# Nanobody design against a Desulfovibrio HTH cro/C1-type domain-containing protein

Target: MTIEKDPPLSAAVGAIISERRKRMGLTQAQLAEHLDITQDSLSRMEKGIIAPKFSRLQLIADTLGCSVADLFRQQDEPSEQLAKSIAEKISCLPLELQSLVIEQVESTVNTLKKISEK

Starting nanobody, numbered sequentially: QVQLQQSGGGLVQAGGSLRLSCAASGRNFSEYNSGWFRQAPGKEREFVGGILALKGITTYADSVRGRFTISRDDAKATVYLQMNSLKPEDTAVYYCATWGLSSYYSGPYGYGIWGQGTQVTVSS

The predicted pose of the binder on its target:
Amino acid sequence: MTIEKDPPLSAAVGAIISERRKRMGLTQAQLAEHLDITQDSLSRMEKGIIAPKFSRLQLIADTLGCSVADLFRQQDEPSEQLAKSIAEKISCLPLELQSLVIEQVESTVNTLKKISEK
Amino acid sequence: QVQLQQSGGGLVQAGGSLRLSCAASGRNFSEYNSGWFRQAPGKEREFVGGILALKGITTYADSVRGRFTISRDDAKATVYLQMNSLKPEDTAVYYCATWGLSSYYSGPYGYGIWGQGTQVTVSS
């Protein structure tokens, strides 16, 4: 199988489903049983041969302990994980106050960059 | 407001057994995926095992497979972790968690609600 090209979206989603399933210690048979599909269908889905139905995406994400959006994204870099944590912490603030947090972050980064370049 | 109350744990000799409990306030665990994670000092929190909503499919980390068993009592809204043949490397703080309501409790890694943690110490 040639994997040198960028995979189509269905192949990328399938790979993420496979990685997350394995992280949860689930076999293809177990996940297929939970989703009420055949193991062959799940295998083809993970290989990107078929795409998951929209109606099934929420159940897949719920089972794998992630959001539907996470099924379309590779593992986040550490900076992206920090960004999600910050967003969660400030989500209760009015938007105006959230923008102040951004200004503070920019100021801090600029200062630290000047220090590190010396 | 859902809360998870853990009980059990403690000190046990290697080869011994313990049972941990995790009770959910006002909720039936059959509606949620639930399970256990553990964190030893200086290490990252790791998945131990879980039981999926509805059909009750169980899954386990390789390090505990065959020694630990997860079960669920729907009437008591409680999930249990039976730990047999305990080893010193099983020493950790054990946390129960629920997930599968990603629109409601989809925290940074998609896991929802966590229990307070229970220390398990296995002496050699």

All structures and outcomes here are computed predictions, not measurements.

## Glycine in place of Ala53, asparagine in place of Gly100, methionine in place of Tyr109

The binder's Ala53 and Gly100 graze target His34 and Asp62, respectively, while Tyr109 packs against and hydrogen-bonds to target Gln81. Is this mutant predicted to bind more or less avidly than the starting design?

Far less avidly, so the start remains the current lead. No reliable pose emerges, leaving the cause unclear.

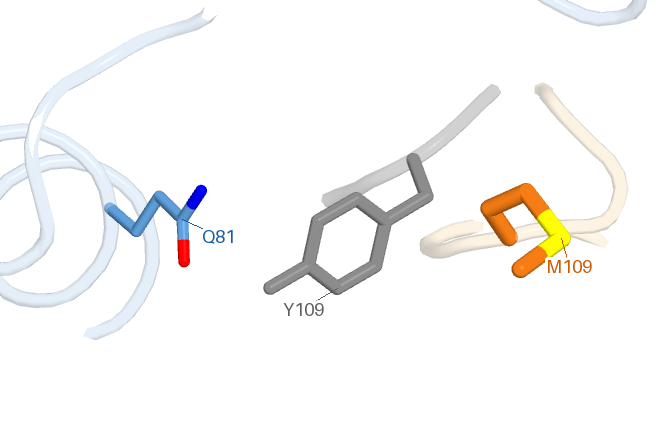
Methionine in place of Tyr109 near Gln81, overlaid on the earlier pose, with the old side chain gray, the new orange and the target blue. Dashes in these pictures mark polar contacts in a single prediction; the description keeps to bonds found in a majority of the models.

## Arginine in place of Tyr32, leucine in place of Thr58, tyrosine in place of Gly112

Of these, only Thr58 has a steady contact, a hydrogen bond from its backbone to target Gln30. Can this mutant out-bind the current lead in the model?

Yes, and it becomes the lead. Tyr112 packs against target Gly65 and hydrogen-bonds to its backbone, while binder Leu54 gains target His34 and Leu59. Leu58 keeps the backbone bond and Arg32 makes no steady contact. The added packing plausibly helps, though no edit is isolated.

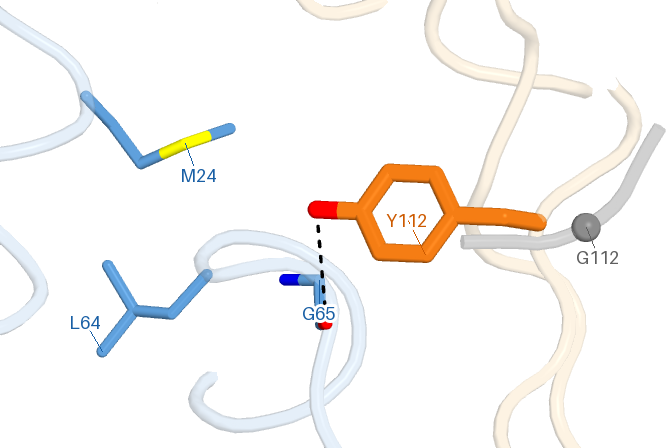
Tyrosine in place of Gly112, with target Met24, Leu64 and Gly65.

## Methionine in place of Leu58, serine in place of Tyr105, leucine in place of Tyr111

Leu58 bonds to target Gln30 through its backbone; neither CDR3 tyrosine holds a contact. Does predicted binding go down?

No, it rises, and all three edits carry forward. Met58 keeps the bond and Ser105 stays free. Leu111 meets target Cys66, and framework Phe37 meets target Met24, suggesting a snugger hydrophobic fit.

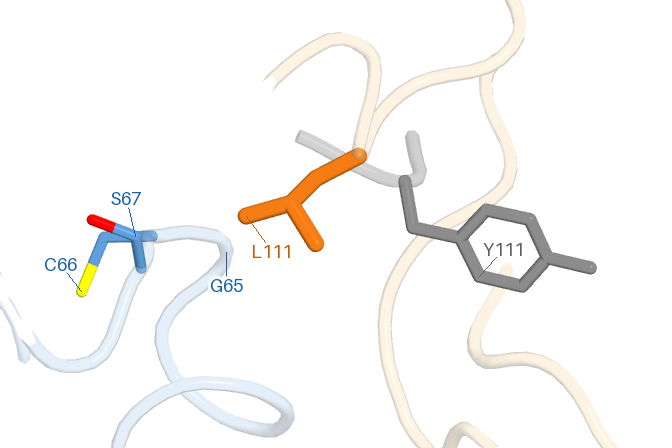
Leucine in place of Tyr111, with target Gly65, Cys66 and Ser67.

## Alanine in place of Ile57, methionine in place of Tyr109 and Tyr112

Ile57 rests against target Gln30, Glu33 and His34, Tyr109 now against Ala87, and Tyr112 against Gly65. Is this a predicted improvement?

No, a large regression. Ala57 loses its contacts, Met112 packs without hydrogen-bonding, and binder Thr59 loses its bond to target Leu26. These losses apparently outweigh Met109's packing against target Lys84, Ala87 and Glu88.

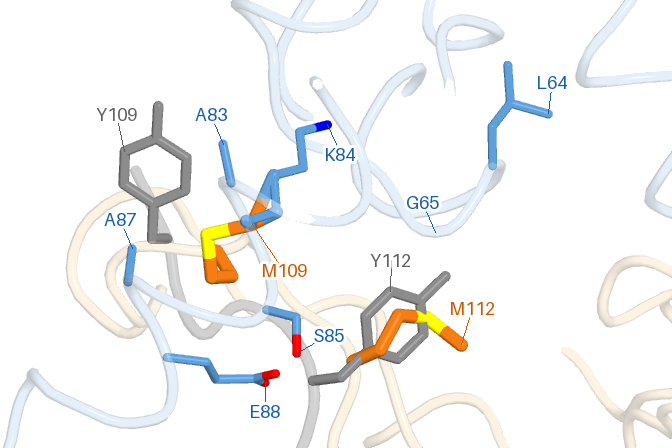
Methionine in place of Tyr109 and Tyr112, with target Gly65, Lys84, Ala87 and Glu88.

## Phenylalanine in place of Gly100 and Tyr112, aspartate in place of Ser102

Gly100 and Ser102 skim target Asp62, and Tyr112 bonds to target Gly65. Is modelled binding more or less avid?

Much less avid. Phe112 lacks the bonding hydroxyl, and binder Thr59 again loses its bond to target Leu26. Phe100 gains no contact, and Asp102 may repel the like-charged target Asp62.

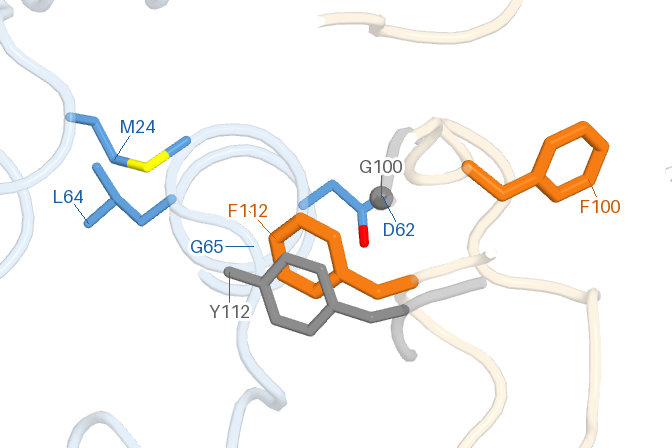
Phenylalanine in place of Tyr112 and Gly100, with target Asp62 and Gly65.

## Aspartate in place of Glu31, leucine in place of Met58, arginine in place of Gly100

Glu31 has no steady partner, Met58 bonds to target Gln30, and Gly100 borders target Asp62. Is this mutant expected to out-bind the lead?

No, it falls short. Arg100 forms no salt bridge, binder Trp99 loses its bond to target Thr63, and Phe37 leaves target Met24. A side chain at 100 may disturb the loop.

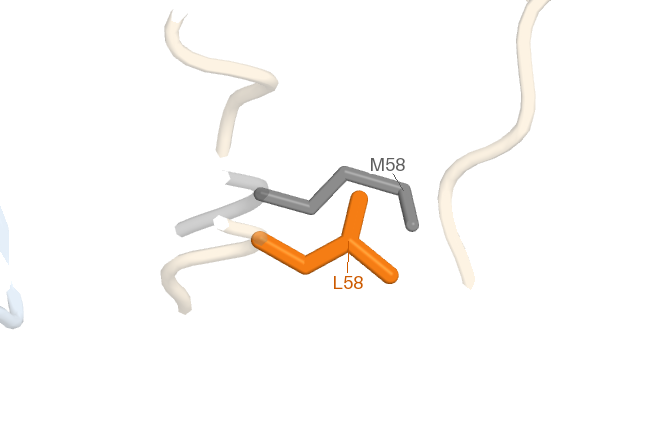
Leucine in place of Met58, with no target residue close enough to draw.

## Serine in place of Thr59, tyrosine in place of Leu101, aspartate in place of Pro108

Thr59 hydrogen-bonds to the backbone of target Met24, Gly25 and Leu26. Leu101's backbone bonds to target Asp62, and Pro108 is free. Does computed binding drop?

No, it stays about level, and the lead stands. Ser59 keeps only the Met24 bond but packs against Gly25 and Leu26, while Tyr101 loses the Asp62 bond. The contacts do not explain the tie.

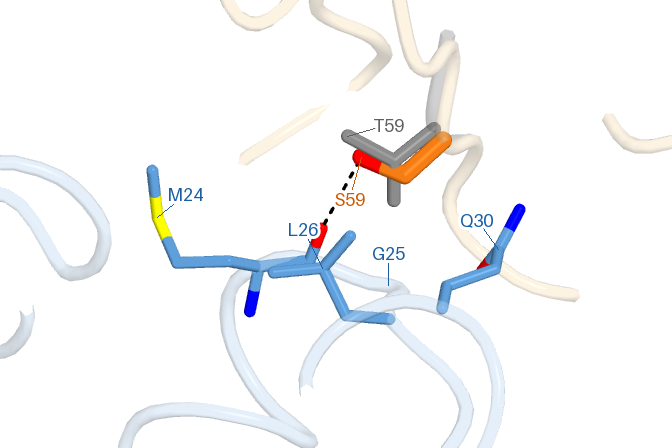
Serine in place of Thr59, with target Met24, Gly25 and Leu26.

## Valine in place of Ile57, glycine in place of Leu101, leucine in place of Tyr109

Ile57 spans target Gln30, Glu33 and His34, Leu101 bonds to Asp62, and Tyr109 touches Ala87. Does predicted binding improve?

No, it worsens. Val57 reaches only Gln30, Gly101 loses the bond, and Leu109 just brushes target Glu88. The smaller side chains probably leave gaps.

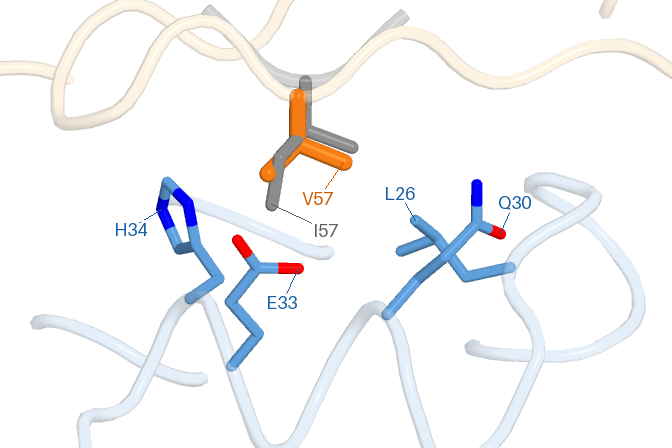
Valine in place of Ile57, with target Gln30, Glu33 and His34.

## Leucine in place of Met58, arginine in place of Gly100, tyrosine in place of Leu111

Met58 bonds to target Gln30, Gly100 grazes Asp62, and Leu111 packs against Cys66. Should the prediction show more or less avid binding?

Far less avid. Tyr111 still touches Cys66, but binder Phe37 loses target Met24. The same edits at 58 and 100 cost less alongside Asp31, hinting that leucine fits 111 better than tyrosine.

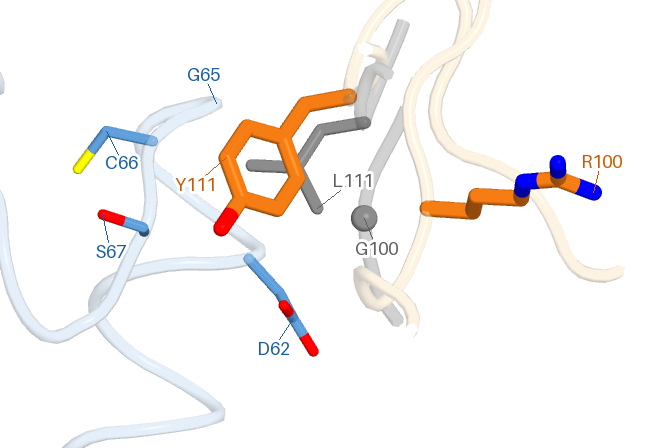
Tyrosine in place of Leu111 and arginine in place of Gly100, with target Asp62 and Cys66.

## Threonine in place of Trp99, histidine in place of Gly100, asparagine in place of Leu101

Trp99 packs against target Met24 and Gly65 and bonds to Thr63's backbone; its two neighbors adjoin target Asp62. Can this mutant beat the lead in the model?

No, it falls far short, without a dependable pose. Threonine probably cannot replace the broad indole ring, though the other edits may contribute.

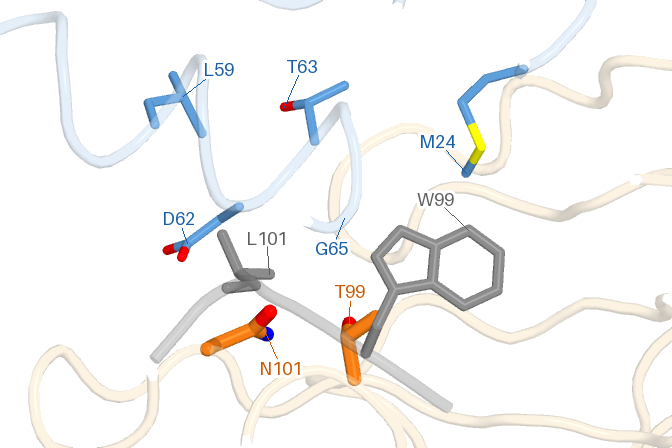
Threonine in place of Trp99 and asparagine in place of Leu101, overlaid on the earlier pose, with target Met24, Asp62, Thr63 and Gly65.

## Threonine in place of Asn28 and Ser34, serine in place of Tyr104

None of these binder residues touches the target steadily. Does predicted binding weaken?

No, it holds roughly level, and the lead is kept. The replacements also lack steady contacts, which likely explains the tolerance, although binder Phe37 loses target Met24.

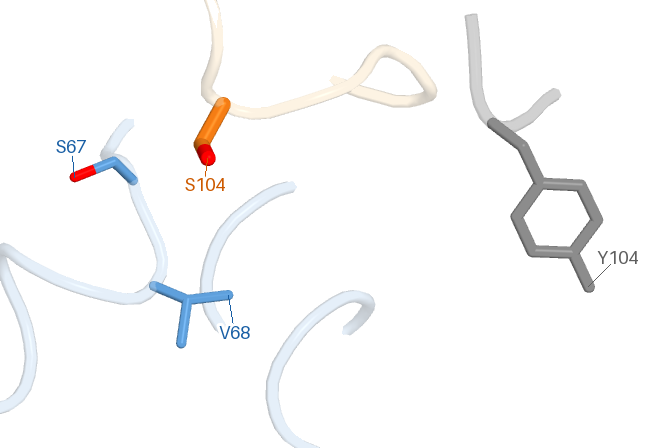
Serine in place of Tyr104, the old binder overlaid on the new pose, with target Ser67 and Val68.

## Arginine in place of Thr59, aspartate in place of Leu101 and Gly110

Thr59 bonds to the target's Met24–Leu26 backbone, Leu101 bonds to target Asp62, and Gly110 is free. Is this a computed improvement?

No, a steep regression with no credible pose. Arginine may crowd threonine's niche, and Asp101 may repel Asp62.

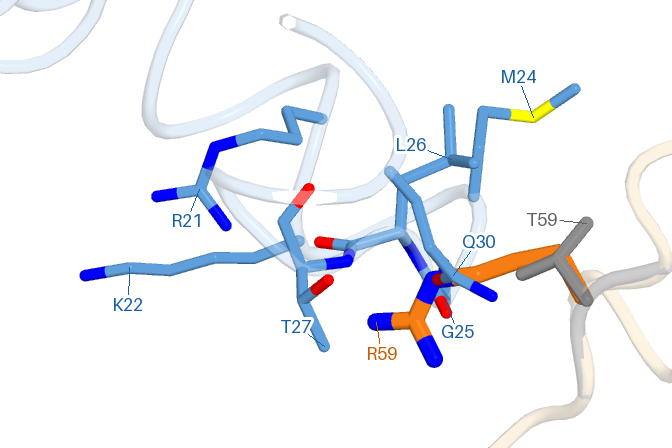
Arginine in place of Thr59, overlaid on the earlier pose, with target Met24, Gly25 and Leu26.

## Valine in place of Asn33, serine in place of Thr59, arginine in place of Ser102

Asn33 bonds to target Asp62's backbone, Thr59 bonds along target Met24–Leu26, and Ser102 skims target Gln58 and Asp62. Is predicted binding more or less avid?

Much less avid. Val33's side chain cannot hydrogen-bond, Arg102 finds no salt bridge, and binder Leu54 loses target His34. Ser59 behaves as in the earlier tie, so suspicion falls on the other edits.

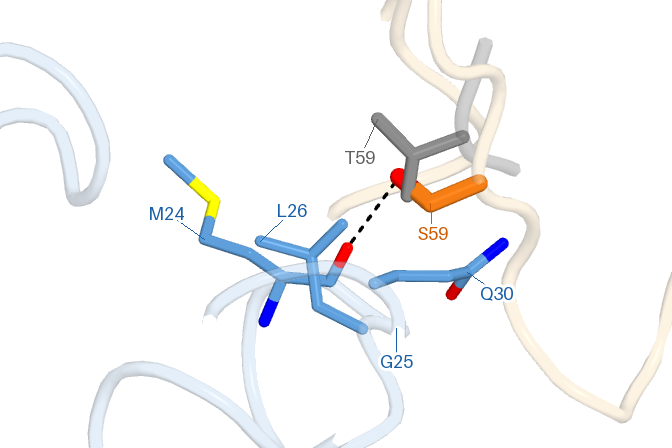
Serine in place of Thr59, with target Met24, Gly25, Leu26 and Gln30.

## Tyrosine in place of Leu52, phenylalanine in place of Gly100, serine in place of Gly110

Leu52 nestles among target Leu26, His34 and Thr63; neither glycine makes a firm contact. Is this mutant predicted to out-bind the lead?

No, it trails badly and finds no trustworthy pose. Tyrosine may overfill leucine's site, and replacing the glycines may strain CDR3.

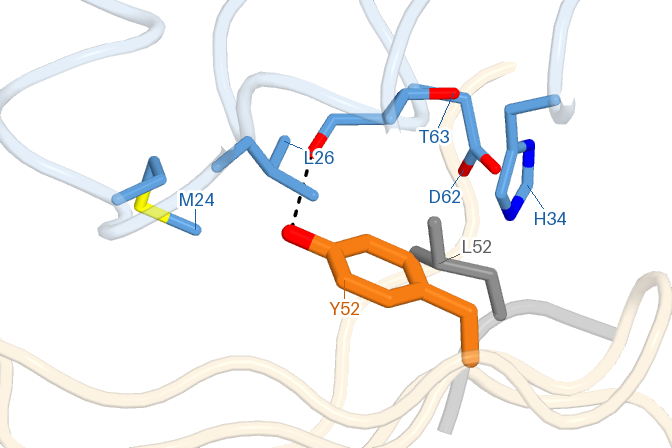
Tyrosine in place of Leu52, with target Leu26, His34 and Thr63.

## Serine in place of Asn33 and Tyr109, valine in place of Ile57

Asn33 bonds to target Asp62, Tyr109 touches Ala87, and Ile57 covers Gln30, Glu33 and His34. Does modelled binding decline?

Yes, it does. Ser33 loses the bond, Ser109 only grazes target Glu88, and Val57 again keeps just Gln30. All three seem too short.

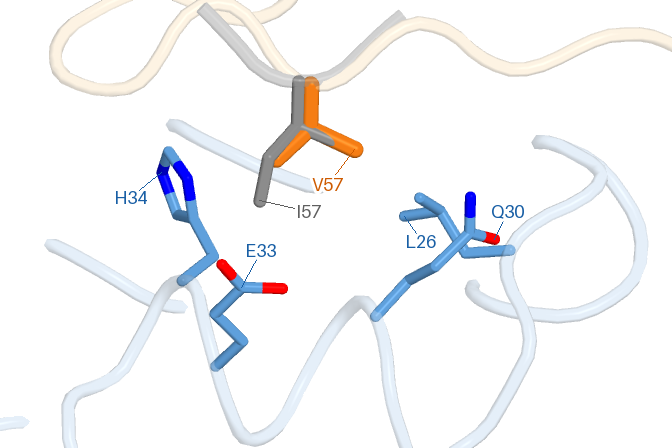
Valine in place of Ile57, with target Leu26, Gln30, Glu33 and His34.

## Threonine in place of Met58, glycine in place of Tyr109 and Tyr112

Met58 bonds to target Gln30, and the tyrosines meet target Ala87 and Gly65. Is an improvement predicted?

No, a regression. Thr58 keeps the backbone bond, but both tyrosines' contacts vanish and binder Leu111 leaves target Cys66. The lost CDR3 packing is the likely cause.

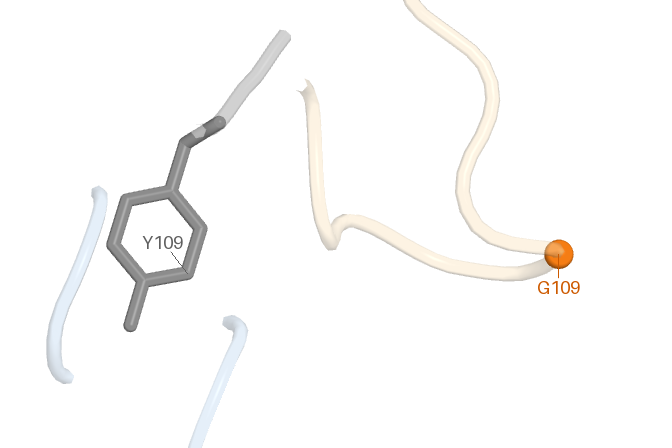
Glycine in place of Tyr109, the old binder overlaid on the new pose, with no target residue close enough to draw.

## What the predictions favor

The best design is the third mutant, carrying Arg32, Met58, Ser105, Leu111 and Tyr112. It is predicted to bind far better than the start, with a moderately confident interface.

Its sequence: QVQLQQSGGGLVQAGGSLRLSCAASGRNFSERNSGWFRQAPGKEREFVGGILALKGIMTYADSVRGRFTISRDDAKATVYLQMNSLKPEDTAVYYCATWGLSSYSSGPYGLYIWGQGTQVTVSS

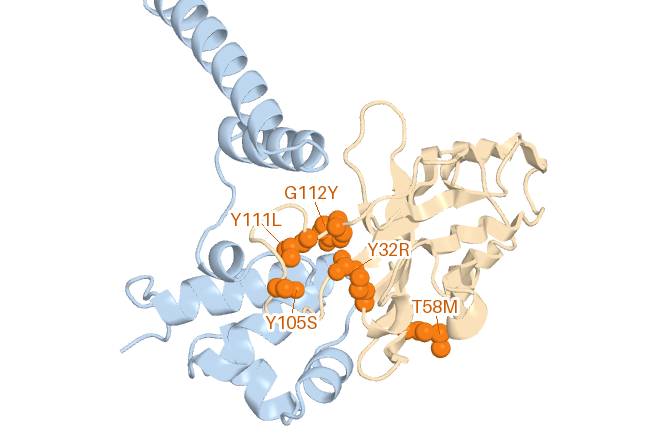
The final complex, target pale blue and binder pale orange, with side chains changed from the start as orange spheres.

The predictions favor hydrophobic packing combined with hydrogen bonds to the target's backbone. In CDR2, Leu52, Leu54 and Ile57 surround target His34, Lys55 forms a salt bridge with target Asp36, and small, hydroxyl-bearing Thr59 suits the target's Met24–Leu26 turn. Binder Asn33 supplies a bond to target Asp62, and framework Phe37 and Phe47 cover target Met24.

In CDR3, the favored residues are tryptophan at 99 for target Met24, Thr63 and Gly65, tyrosine at 109 for Ala87, leucine at 111 for Cys66, and tyrosine at 112 for Gly65's backbone.

Because edits came in groups, the cautions are inferences: avoid replacing Gly100, shortening Ile57, adding bulk at 52 or 59, removing the hydrogen-bonding side chains at 33 and 112, or placing charges at 101 and 102 beside target Asp62.